# Nanobody substitutions against a VRR-NUC domain-containing protein

The target was a VRR-NUC domain-containing protein from Enterobacteriaceae.

Target sequence: MSRHLFSVEWLEGHKQRMKAGGRKRAAAITDVPADMLTPISPYDRLSESPHLKALNVLARNPGLLDRNAEHYEQVRVFWHMEQYNPALYARLHSTPNGGMRSDATAWKMKAEGQKAGYPDLSLDVPRGRYHGMRLELKFGKNRVSEHQKHWLRMLSDDGYYCCVAYGHQQAIELLMAYWQLSAGAEMPTVETDAMWRLAKQI

Starting nanobody, numbered sequentially along the chain: QVQLQESGGGLVQAGGSLRLSCAASGNTIAGMSVGWYRQAPGKEREFVAGIWTEITKYADSVKGRFTISRDNAKNTVYLQMNSLKPEDTAVYYCAAYSLLLKKSYWGQGTQVTVSS

Every structure here was computed, and each effect rests on a model's assessment of the predicted interface, not on a measurement.

## The binder's CDR1 loop

The first candidate carried p.Ser33Pro in CDR1, and predicted affinity decreased sharply. In the starting design, binder Ser33 rested against Phe6, in a loop near the target's N-terminus. With proline there, the nanobody could not be placed reliably on the target. Proline restricts the backbone and removes its amide hydrogen, so it may have disturbed the local shape of CDR1.

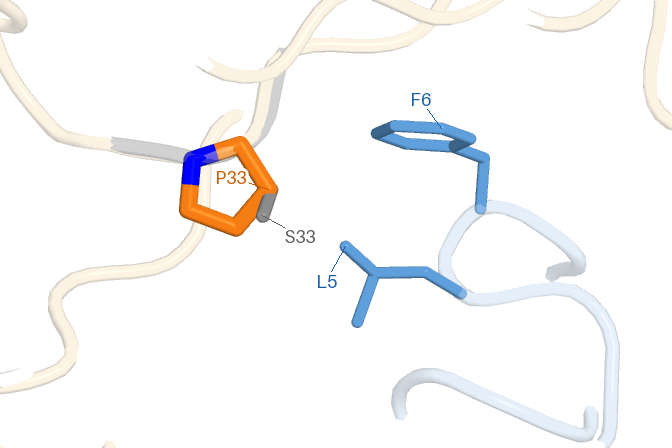
Binder p.Ser33Pro, overlaid on the earlier pose near target Leu5 and Phe6, with the old side chain gray, the new one orange and target residues blue. Only one of the repeated predictions is pictured each time, with dashes for its possible hydrogen bonds; the discussion ignores those that don't recur across predictions.

Next came p.Gly31Gln, also in CDR1, which gave a much poorer predicted binder. Gly31 had only grazed target Glu173 and Met176, and the glutamine version had no dependable binding mode. A residue with so little contact can still matter: glycine fits tight spaces and allows unusual backbone angles, and the loop may have needed either property.

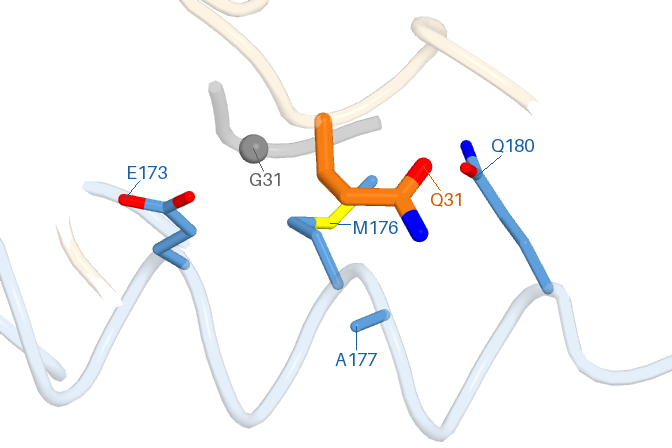
Binder p.Gly31Gln with target Glu173, Met176, Ala177 and Gln180.

The neighbouring substitution p.Ala30Ser was predicted to destabilize the complex severely. Binder Ala30 lay against Met176 on a target helix, whereas the serine candidate's position was uncertain. Serine adds only a hydroxyl, but that group is costly to bury without a partner, and it plausibly suited the nonpolar methionine less than a plain methyl did.

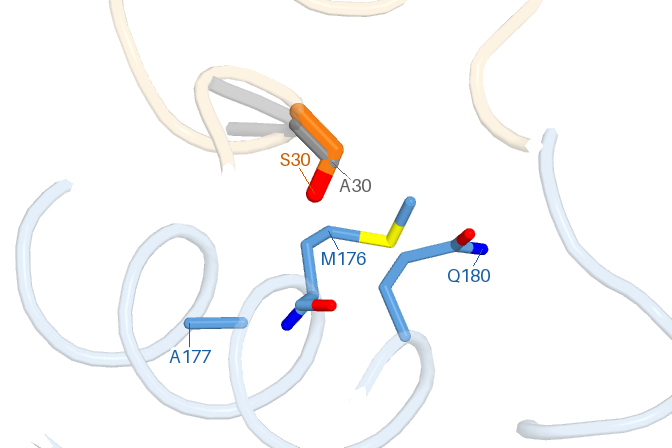
Binder p.Ala30Ser, overlaid on the earlier pose beside target Met176, Ala177 and Gln180.

## CDR2 and the residues near target Phe6

With p.Ile51Asp in CDR2, the modelled interaction became far weaker. Ile51 had made only marginal contact with target Phe6, and no trustworthy complex emerged for the aspartate. So faint a contact hardly explained the loss. This position usually helps fill a nanobody's hydrophobic interior, where a charge could have unsettled the base of the loop.

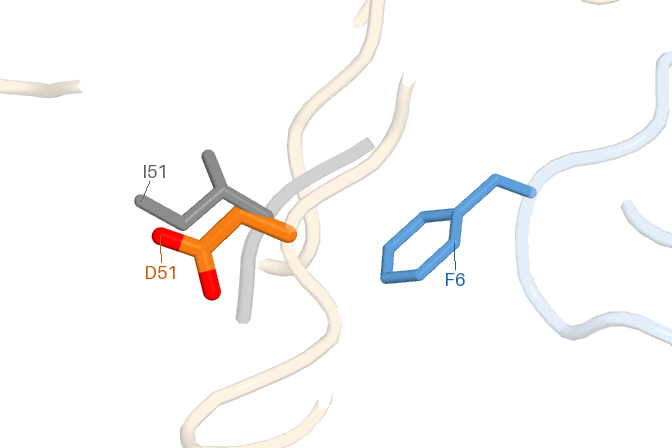
Binder p.Ile51Asp, overlaid on the earlier pose near target Phe6.

Two residues along, p.Thr53Leu increased predicted affinity. Binder Thr53 had touched target His80. Leucine kept that contact and reached target Tyr84 and Ile172 as well, so a longer, nonpolar side chain seemed to fit this patch of rings and aliphatic surface better.

The pose also shifted. Target Tyr84 gained hydrogen bonds with the backbone of binder Ala30 and with framework Asn72, while losing its packing with binder Glu54. The benefit may therefore have come partly from the new seating of the whole nanobody. This candidate became the best design so far, and Leu53 was carried forward.

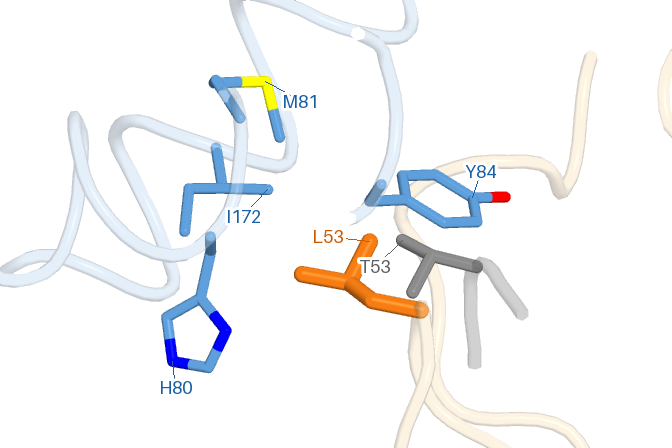
Binder p.Thr53Leu with target His80, Met81, Tyr84 and Ile172.

On the Leu53 background, p.Ser33Pro was tried again and made a far poorer predicted binder. Ser33 now touched both Phe6 and Trp10 of the target, and proline once more left the docking unresolved. The same result in both backgrounds suggested a problem with proline at this point in the loop.

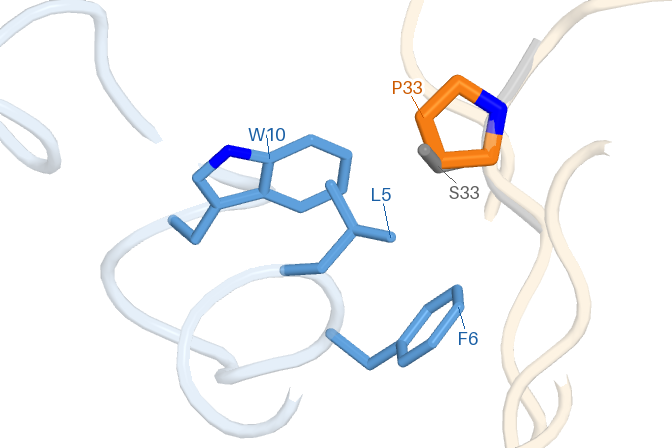
Binder p.Ser33Pro, overlaid on the earlier pose near target Leu5, Phe6 and Trp10.

The CDR1 substitution p.Met32Ser greatly weakened the modelled interaction. Binder Met32 had leaned against target Glu173, and the serine candidate found no convincing placement. Methionine is long and flexible enough to lie along the carbon portion of a glutamate. Serine was probably too short to do so, and may also have given the loop less internal support.

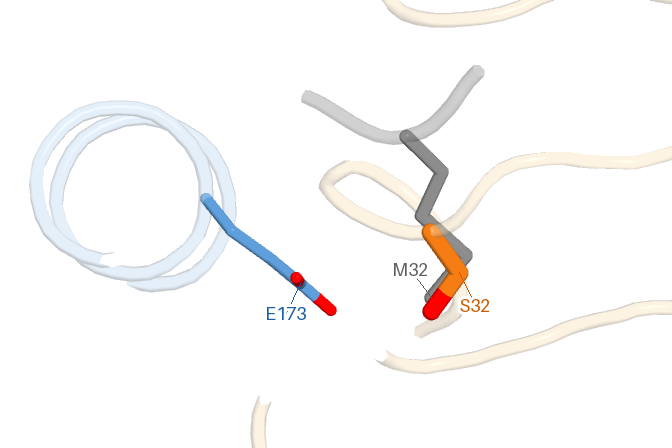
Binder p.Met32Ser with target Glu173.

Predicted affinity fell steeply with p.Val34Trp, at the end of CDR1. Valine had scarcely brushed target Phe6, and with tryptophan the arrangement of the two proteins was in doubt. A large ring might seem a way to reach the target, but this position generally points into the nanobody, where it could have crowded the fold.

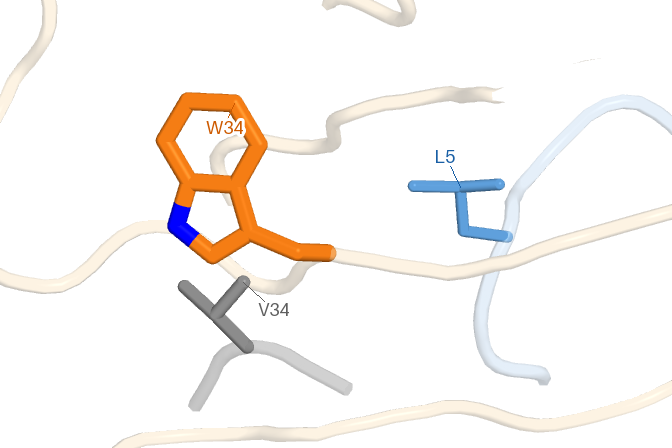
Binder p.Val34Trp with target Leu5.

Back in CDR2, p.Ile51Val left predicted affinity essentially unchanged. Like isoleucine, valine stayed at the very fringe of target Phe6. The pose moved, and the hydrogen bond between the binder's Ala30 backbone and target Tyr84 disappeared at no evident net cost. Taken with the aspartate result, this suggested that position 51 needed hydrophobic character more than an exact size. The best design so far kept Ile51.

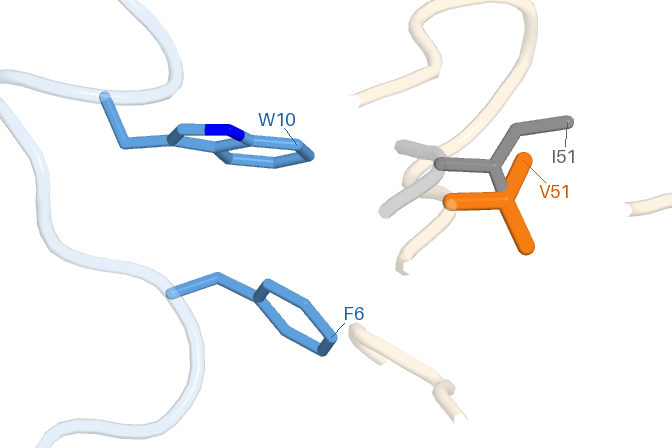
Binder p.Ile51Val with target Phe6 and Trp10.

## The target's helical face

The CDR2 substitution p.Trp52Phe was predicted to destabilize the complex strongly. Binder Trp52 had spanned target His80, Gln169 and Ile172, and phenylalanine retained only Gln169. Framework Tyr37 picked up a contact with target Phe6, while the Ala30 backbone bond to Tyr84 was lost. An aromatic ring alone was apparently not enough, and the breadth of tryptophan's fused rings seemed necessary to bridge the helices.

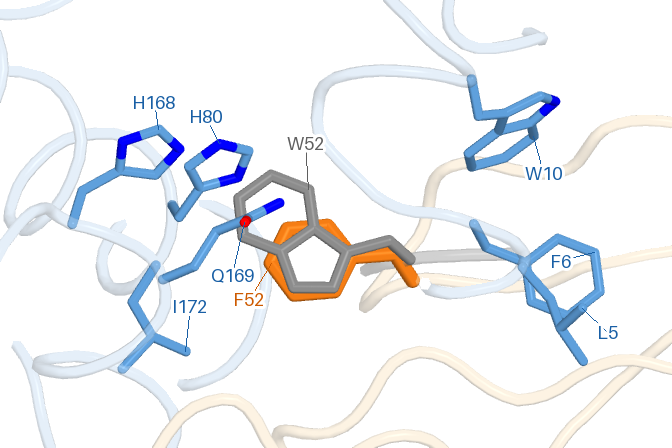
Binder p.Trp52Phe among target residues including His80, Gln169 and Ile172.

In CDR1, p.Thr28Tyr produced a much poorer predicted binder. The compact threonine had sat against target Ala177 and Gln180, but no reliable complex was obtained with tyrosine. Alanine lets a partner come close to the helix backbone, and that close approach may have left no room for a bulky ring.

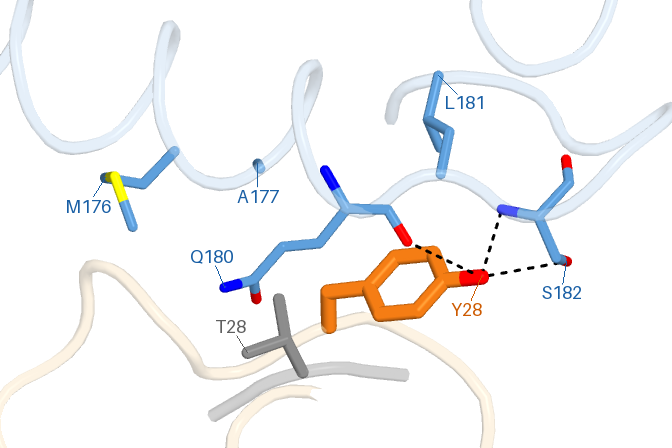
Binder p.Thr28Tyr with target residues including Met176, Ala177 and Gln180.

With p.Ala30Gly, the modelled interaction weakened drastically. In the best design so far, Ala30 touched target Met176 and hydrogen-bonded through its backbone to Tyr84. The glycine candidate could not be docked with any certainty. Glycine could in principle have made the same backbone bond, but it lacked the methyl and would have loosened the loop. Since serine had also fared badly, a small nonpolar side chain appeared to be what suited this spot.

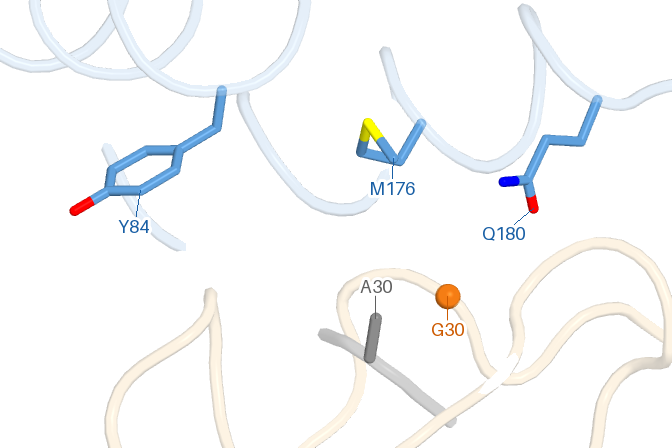
Binder p.Ala30Gly with target Tyr84, Met176 and Gln180.

Another candidate carried p.Trp52Asn, and predicted affinity dropped by a wide margin. The tryptophan's contacts with target His80, Gln169 and Ile172 gave way to an ill-defined binding mode. Asparagine is small and polar, and presumably could not cover a surface that even phenylalanine had left partly bare.

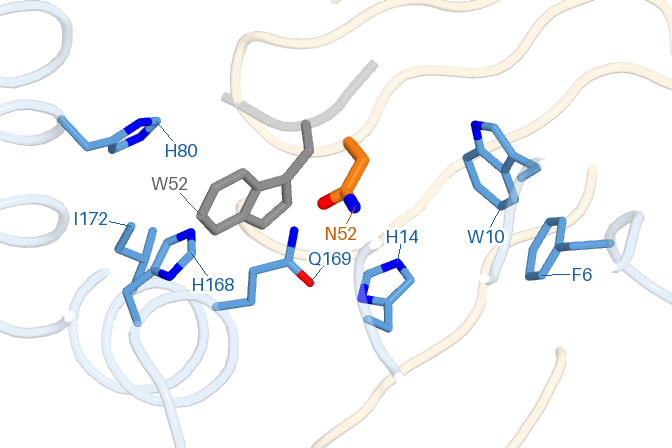
Binder p.Trp52Asn among target residues including Trp10, His80, Gln169 and Ile172.

The CDR2 substitution p.Glu54Asp yielded a better predicted binder. In the Leu53 design, Glu54 had formed a hydrogen bond with target His80, whereas aspartate nestled against target Tyr84. The pose shifted, and the Ala30 backbone bond to Tyr84 was lost.

The contacts did not fully explain a gain that came with the loss of hydrogen bonds. The charge was the same, so perhaps the shorter side chain let CDR2 settle more comfortably against the helix. Asp54 joined Leu53 in the best design so far.

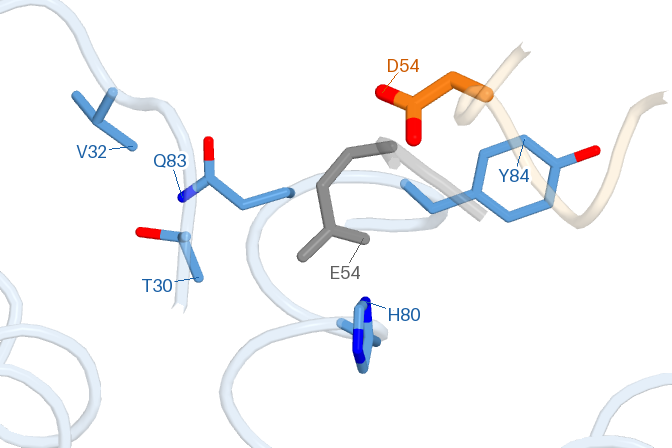
Binder p.Glu54Asp with the target's Thr30, Val32, His80, Gln83 and Tyr84.

## The binder's CDR3 loop

In CDR3, p.Leu99Phe was predicted to stabilize the complex substantially. Binder Leu99 had lain against target Gln169 and Gln170, with a backbone hydrogen bond to Glu173. Phenylalanine preserved these contacts and added a backbone hydrogen bond to Gln170. Its flat ring may have lain better along the glutamine side chains and positioned the main chain for that bond. A salt bridge between binder Lys102 and target Glu191 was lost, evidently an affordable trade, and Phe99 was kept.

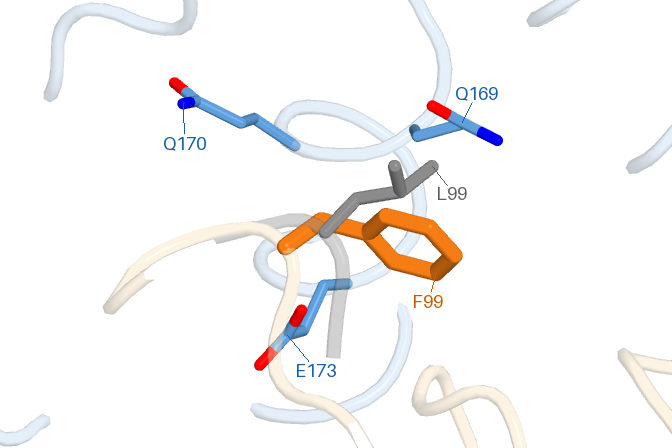
Binder p.Leu99Phe with target Gln169, Gln170 and Glu173.

## What the target asks of a binder

The best design overall combined p.Thr53Leu, p.Glu54Asp and p.Leu99Phe. It was a far better predicted binder than the starting nanobody, and its interface was modelled with confidence.

Final sequence: QVQLQESGGGLVQAGGSLRLSCAASGNTIAGMSVGWYRQAPGKEREFVAGIWLDITKYADSVKGRFTISRDNAKNTVYLQMNSLKPEDTAVYYCAAYSFLLKKSYWGQGTQVTVSS

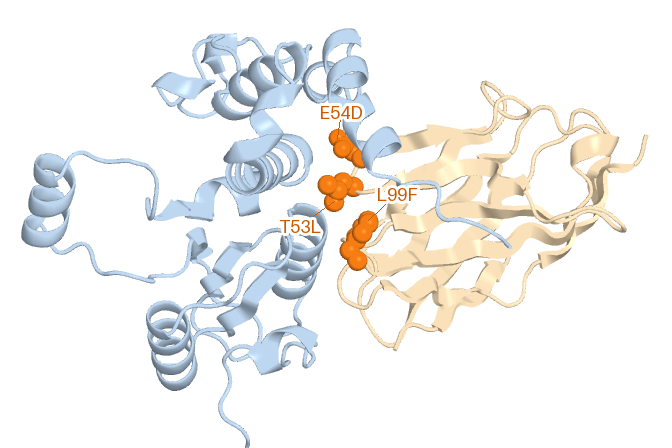
The final complex, with the target pale blue, the binder pale orange and the side chains that differ from the start as orange spheres.

The predictions favored broad, largely nonpolar coverage of the helical patch formed by target His80, Tyr84, Gln169 and Ile172. That meant the full tryptophan at binder position 52 and leucine at 53, with the shorter acid, aspartate, at 54. Framework Asn72 supplied a hydrogen bond to target Tyr84, although it was never varied.

In CDR3, they favored phenylalanine at 99 against target Gln169 and Gln170. Target Glu173 served as a polar anchor, bonding to binder Ser98 and the backbones of Phe99 and Leu100. Toward the target's N-terminus, binder Ile55 and Lys57 met Trp10, and Tyr97 and Ser104 met His4, but the importance of these contacts went untested.

CDR1 did best as it started, with compact Thr28 and Ala30 against the helix bearing target Met176, Ala177 and Gln180, followed by Gly31, Met32, Ser33 and Val34. The predictions argued against bulk at binder positions 28, 31 and 34, serine or glycine at 30, serine at 32 and proline at 33. In CDR2, they disfavored a negative charge at 51, where valine was tolerated, and smaller side chains at 52. Overall, they favored a closer fit of CDR2 and CDR3 to the target's helices, even at the price of a hydrogen bond or salt bridge elsewhere.